The target is a dynein light chain from a cucurbit of the tribe Benincaseae. Its site is the exposed edge of a β-sheet, together with the partly aromatic surface alongside.

Target sequence: MNLESRRTTNHPPPSIVKTESTDDRKPSSPSPLSKKIVIKSADMFTDMQKEAIDAAIAAFEKHSVEKDIAEQIKKEFDKNHGPTWHCIVGRNFGSYVTHETNHFVYFYLDQKAILLFKSG

The starting binder, a 91-residue miniprotein: QPPGYIRRTVVIFPHDDNEFIIHMEFDDNGDLLLLRVYINDDLVPVENVSVGERTIRFDVEHDGILFSIILEFDDDDDEPDVRVRATPLPQ

Folding the sequences together gives this model.
Amino acid sequence: MNLESRRTTNHPPPSIVKTESTDDRKPSSPSPLSKKIVIKSADMFTDMQKEAIDAAIAAFEKHSVEKDIAEQIKKEFDKNHGPTWHCIVGRNFGSYVTHETNHFVYFYLDQKAILLFKSG
Amino acid sequence: QPPGYIRRTVVIFPHDDNEFIIHMEFDDNGDLLLLRVYINDDLVPVENVSVGERTIRFDVEHDGILFSIILEFDDDDDEPDVRVRATPLPQ
């Protein structure tokens, strides 16, 4: 008796994204500059999730005050996807939000939580 | 709101060393259609769900602890009050 196991499409893994910053001829040393990304939950297409992560990385490189970081991310998403987006950046916060379908993501960049969603 | 509209809400809060993420969907009558809970990074089974006029009660289990959660909404539909009772389970 032979049971043939059929390979099925794997379930999606937890959404952990590492960002590597290499754009030139740097040596083969391990990169200590990778940022740790953990997507906690999402109702959002993966391309837009990546856009949110990239926007957060850029905002953190430019600003040190969390309000300014959140403002940059929100403004970029309003511009690229239409109003009205809301963004919260911080740690250990509580929140209660209502969001449009496919327009919610909550993720960590290193130890900072980013909440980004569209409502209105 | 148009008929058939689904309202999607998310409540996020820390409790002790855990982070709770609660996703809810409501129909246009305000009836609860979906309740999904994450603790830290794990989707957890939700049990003993009871929906009152202004409350949603449920239990979730994580790492040997039973969390009994009450979300209480006021008349203005502002941020719900969250109450959590943590009960260690016997080994």

All structures and binding effects here come from computation, not from measurement.

The binder's first strand extends the target's sheet, with Arg8, Val10 and Ile12 making backbone hydrogen bonds to target His99, Val97 and Ser95. From the second strand, Glu19 hydrogen-bonds to target Tyr106 and Tyr108, and His23 to target Ser41. Each mutant is made from the best design so far, the template.

D78E lengthens a binder loop aspartate that grazes target Tyr96. For this mutant, the interface is predicted to bind about the same. Glu78 keeps both the charge and the marginal contact, and the template stays unchanged.

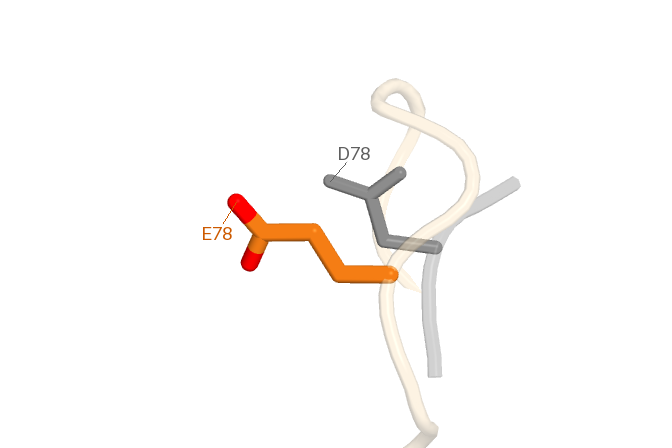
D78E, with the old side chain gray and the new one orange; target residues, blue in close-ups, are too distant to appear here. Dashes in these pictures mark polar contacts in a single prediction; the text goes by what most predictions agree on, which may be fewer bonds.

D77G removes the neighboring side chain, which also brushes target Tyr96. Taken on its own, it appears binding-neutral in the model and is not kept. The pose shifts and Gly77 makes no lasting contact, suggesting that the aspartate contributes little.

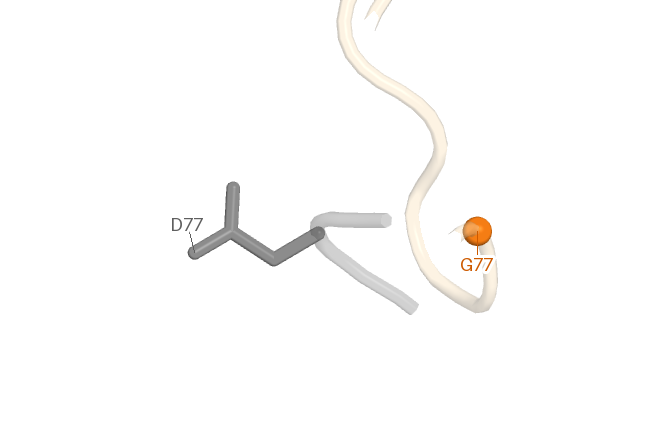
D77G, with the old binder superposed on the new pose.

E19T/E79K replaces the glutamate bonded to target Tyr106 and Tyr108, and a sixth-strand glutamate lying against target Tyr96. As a variant of the template, it is predicted to be a far weaker binder. No reliable pose emerges. Threonine is probably too short to bridge the two hydroxyls, though the charge reversal may also matter.

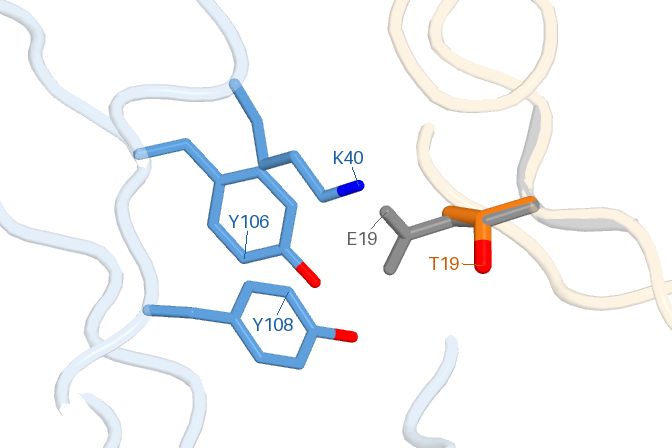
E19T, overlaid on the earlier pose, with target Lys40, Tyr106 and Tyr108.

R8A/V11K/Y38V/F73L alters Arg8, which rests on target His99 and hydrogen-bonds to Thr101; Val11 and Phe73, which meet target Tyr96, the latter faintly; and Tyr38, against target Ser41. The interface is expected to bind far worse. The binder cannot be placed with confidence, plausibly because several contacts shrink while a charge enters the pairing strand.

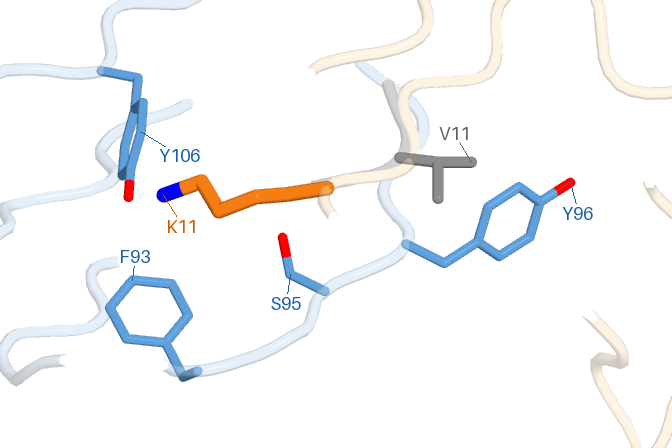
V11K, overlaid on the earlier pose, with target Phe93, Ser95, Tyr96 and Tyr106.

R8A/V11L changes only the first strand, where Arg8 meets target His99 and Thr101, and Val11 meets Tyr96. In the model, the pair appears to disfavor binding strongly. Again there is no dependable pose. Losing the arginine is the common suspect, but both mutants also replace Val11.

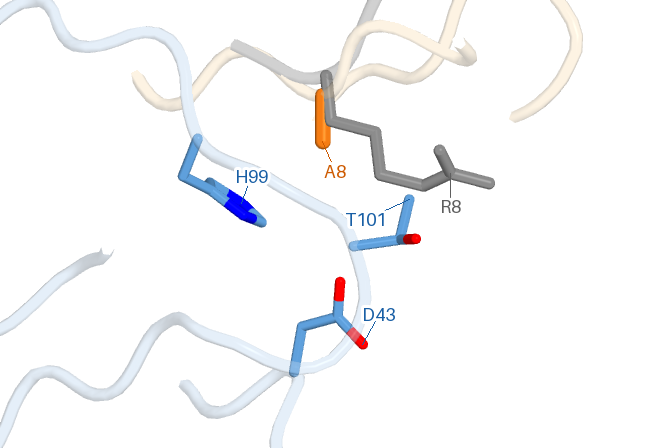
R8A, with target Asp43, His99 and Thr101.

P80L replaces a sixth-strand proline that sits against target Tyr96. This mutant is predicted to be a stronger binder and becomes the template. Leu80 still meets Tyr96 in a shifted pose, while binder Glu79 loses its packing there. A larger, more adaptable hydrophobic side chain may cover the ring better, and leucine also suits a strand better than proline does.

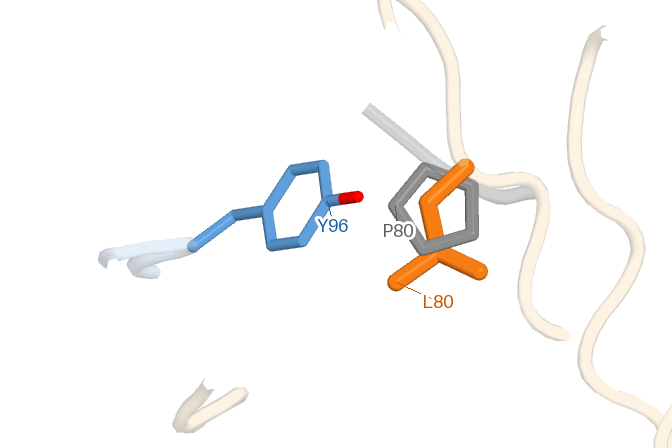
P80L beside target Tyr96, with the old binder superposed on the new pose.

R8K/E19K puts lysine at two hydrogen-bonding positions, one facing target Thr101 and the other Tyr106 and Tyr108. The computed interface binds far worse, with no trustworthy pose. Lysine keeps arginine's charge without its flat guanidinium group and cannot accept hydrogen bonds as glutamate does, so either replacement could be responsible.

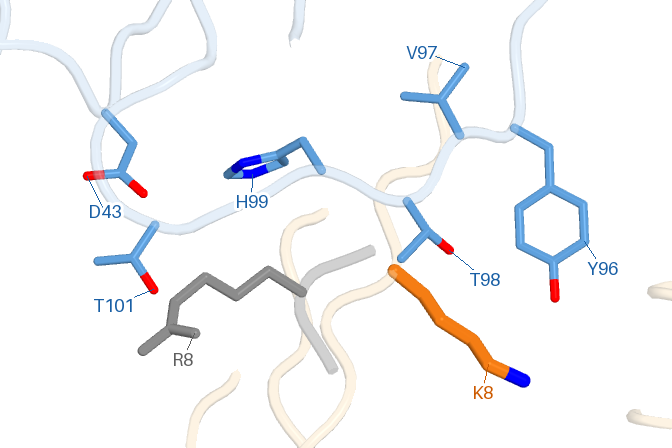
R8K, overlaid on the earlier pose, with target residues including Asp43, His99 and Thr101.

T9L/N29T changes a first-strand threonine, currently against target Tyr96, and a loop asparagine with no regular partner. Together they appear to disfavor binding in the model. The binder adopts a different pose, with Leu9 on target Val38 and Lys40 and Thr29 still free. Leucine may fit the paired strand less well than a compact, β-branched residue.

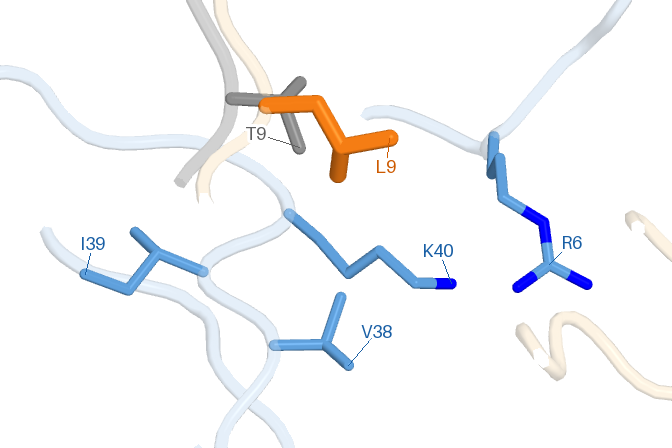
T9L near target Arg6, Val38, Ile39 and Lys40, with the old binder superposed on the new pose.

R7S/G30Y replaces first-strand Arg7, which skims target Thr98, and loop Gly30, which skims target Met1. The mutant is predicted to be a much weaker binder and has no settled pose. Such slight contacts do not explain the loss; perhaps the loop needs glycine's backbone freedom.

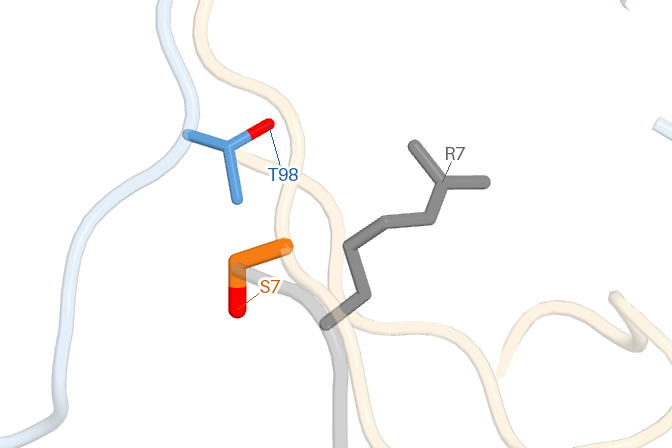
R7S, overlaid on the earlier pose, with target Thr98.

R7M/F13W/L34E/R54E changes Arg7 and Phe13, lightly touching target Thr98 and Gly94; third-strand Leu34, against target Glu20; and Arg54, in a loop off the interface. Predicted binding is far worse, and no convincing complex forms. The sharp move toward negative charge on an already acidic binder may contribute, but no single cause is isolated.

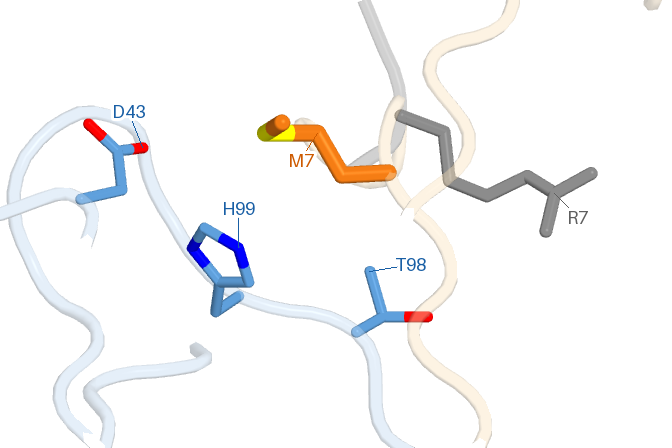
R7M, overlaid on the earlier pose, with target Asp43, Thr98 and His99.

L34I/V51I makes conservative changes at residues lying on target Glu20 and Leu3. The pair appears binding-neutral in the model and is not kept. As the pose shifts, Ile34 moves to target Glu4 and Ile51 loses contact. These interactions with the target's N-terminal stretch are probably incidental.

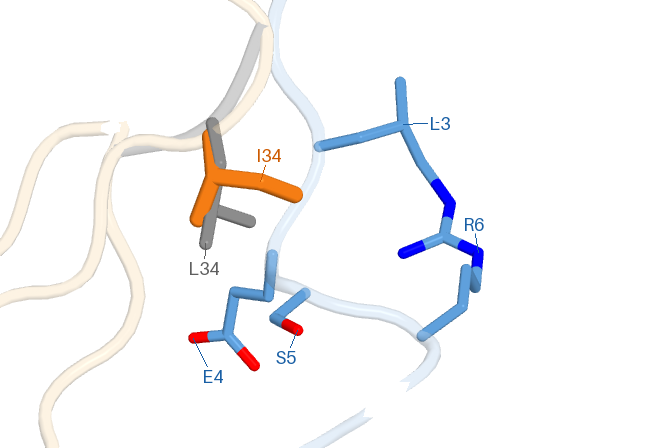
L34I near target Leu3, Glu4, Ser5 and Arg6, with the old binder superposed on the new pose.

F13W/N40D/D78E/V84I alters Phe13 and loop Asn40, which graze target Gly94 and Lys40, plus Asp78 and sixth-strand Val84, neither in steady contact. As a variant of the template, it is a stronger predicted binder, and all four replacements carry forward. The new side chains touch the target faintly at most, but the pose shifts so that binder Ile12 reaches target Leu115, and Pro14 settles on target Asn92 and Phe93. Better seating of the first strand may explain the gain, perhaps helped by attraction between Asp40 and target Lys40, though no one replacement can be credited.

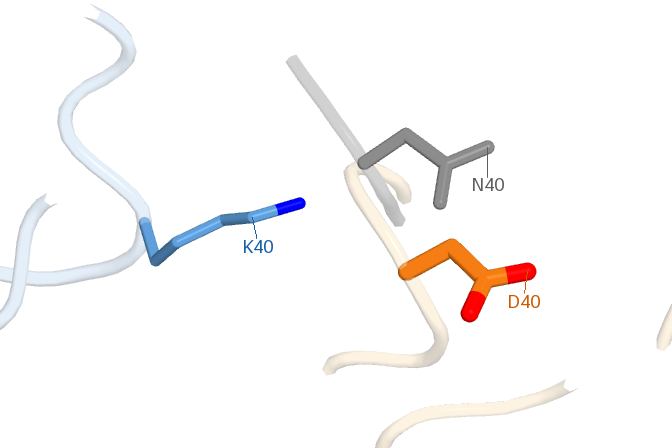
N40D, with target Lys40.

I12L/E47P/S50V/E79R changes Ile12, nestled against target Tyr106 and Leu115; two loop residues away from the interface; and Glu79, at the fringe of target Tyr96. This interface is predicted to bind worse. In a shifted pose, Leu12 keeps the old contacts and adds packing on target Ser95, binder Asp41 leans on target Lys40, and Arg79 disengages. The contacts offer no clear explanation.

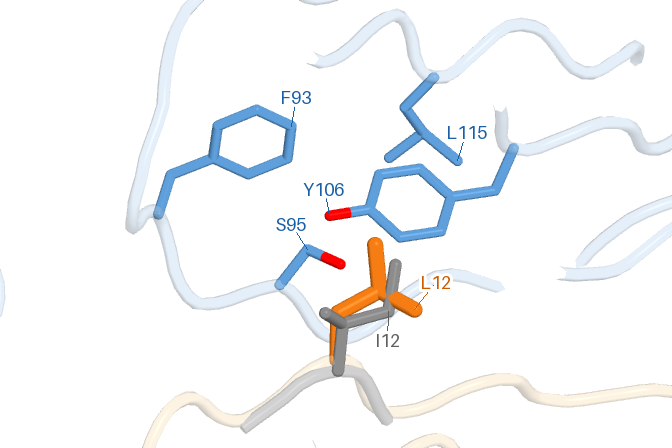
I12L near target Phe93, Ser95, Tyr106 and Leu115, with the old binder superposed on the new pose.

R8T/E19W replaces the arginine at target His99 and Thr101 and the glutamate at Tyr106 and Tyr108. The combination appears to disfavor binding severely in the model, leaving the pose uncertain. Threonine lacks arginine's reach and tryptophan has no carboxylate, so both polar anchors are probably lost.

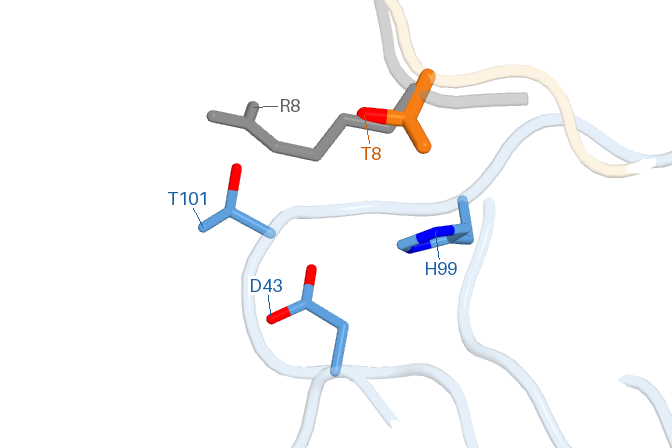
R8T, overlaid on the earlier pose, with target Asp43, His99 and Thr101.

I12W/F73I replaces Ile12, on target Tyr106 and Leu115, and fifth-strand Phe73, now resting on target Tyr96. The mutant is expected to be a far weaker binder and cannot be reliably positioned. Tryptophan may be too bulky to let the backbone pair with target Ser95, although losing the phenyl ring could also hurt.

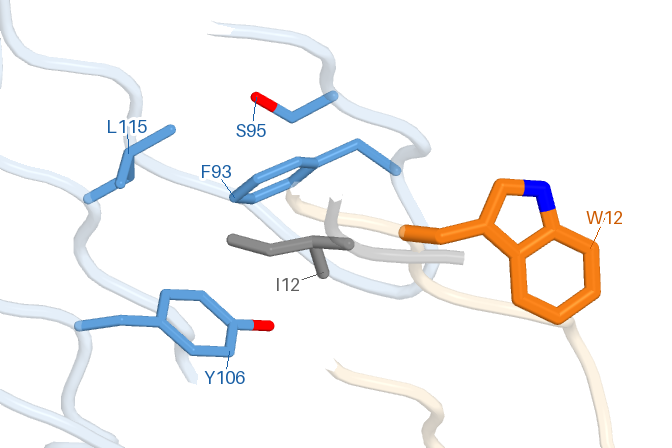
I12W, overlaid on the earlier pose, with target Phe93, Ser95, Tyr106 and Leu115.

T9V/E53D changes Thr9, which in this template lies against target Thr98, and a loop glutamate clear of the target. The interface is predicted to bind better, and both replacements are kept. The pose shifts, placing Val9 on target Tyr96, while Asp53 stays out of contact. Valine is the likelier contributor: unlike leucine, it preserves threonine's branched shape while trading the hydroxyl for a methyl suited to an aromatic neighbor.

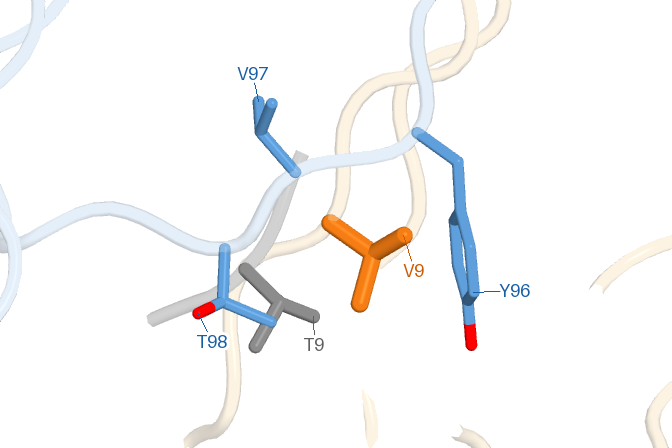
T9V near target Tyr96, Val97 and Thr98, with the old binder superposed on the new pose.

The best design is therefore T9V/F13W/N40D/E53D/D78E/P80L/V84I, which has a confidently modelled interface and is predicted to bind far better than the start.

Its sequence: QPPGYIRRVVVIWPHDDNEFIIHMEFDDNGDLLLLRVYIDDDLVPVENVSVGDRTIRFDVEHDGILFSIILEFDDDDEELDVRIRATPLPQ

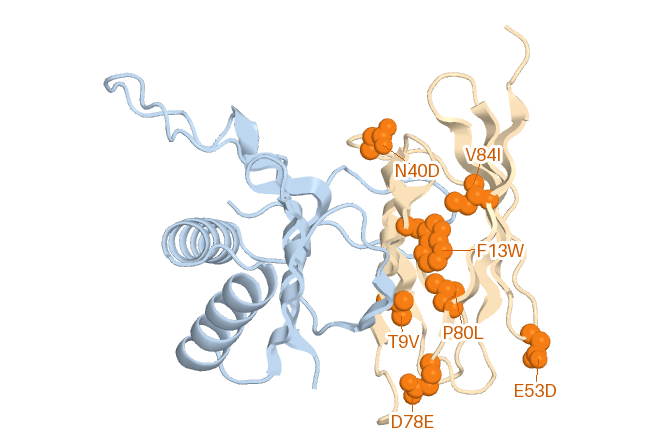
The final complex, with the target pale blue, the binder pale orange and side chains that differ from the start as orange spheres.

Against this target, the predictions favor a strand that pairs with the sheet edge through binder positions 8, 10 and 12. Arg8 lies along target His99 and Thr101, Val10 meets Phe104, a medium aliphatic residue at 12 fits against Tyr106 and Leu115, and Pro14 rests on Asn92 and Phe93. Target Tyr96 appears to prefer hydrophobic company, supplied by binder Val9, Phe73 and Leu80, although only the leucine's benefit is isolated. Polar partners complete the interface: binder Glu19 for target Tyr106 and Tyr108, His23 for Ser41, and Asp41 in a salt bridge with Lys40.

The predictions argue against replacing binder Arg7, Arg8, Val11 or Glu19, and against leucine at 9 or a bulky aromatic at 12, with the caution that each warning comes from mutants carrying several replacements. They favor keeping the paired strand and its polar anchors intact while adding well-fitted hydrophobic surface around target Tyr96.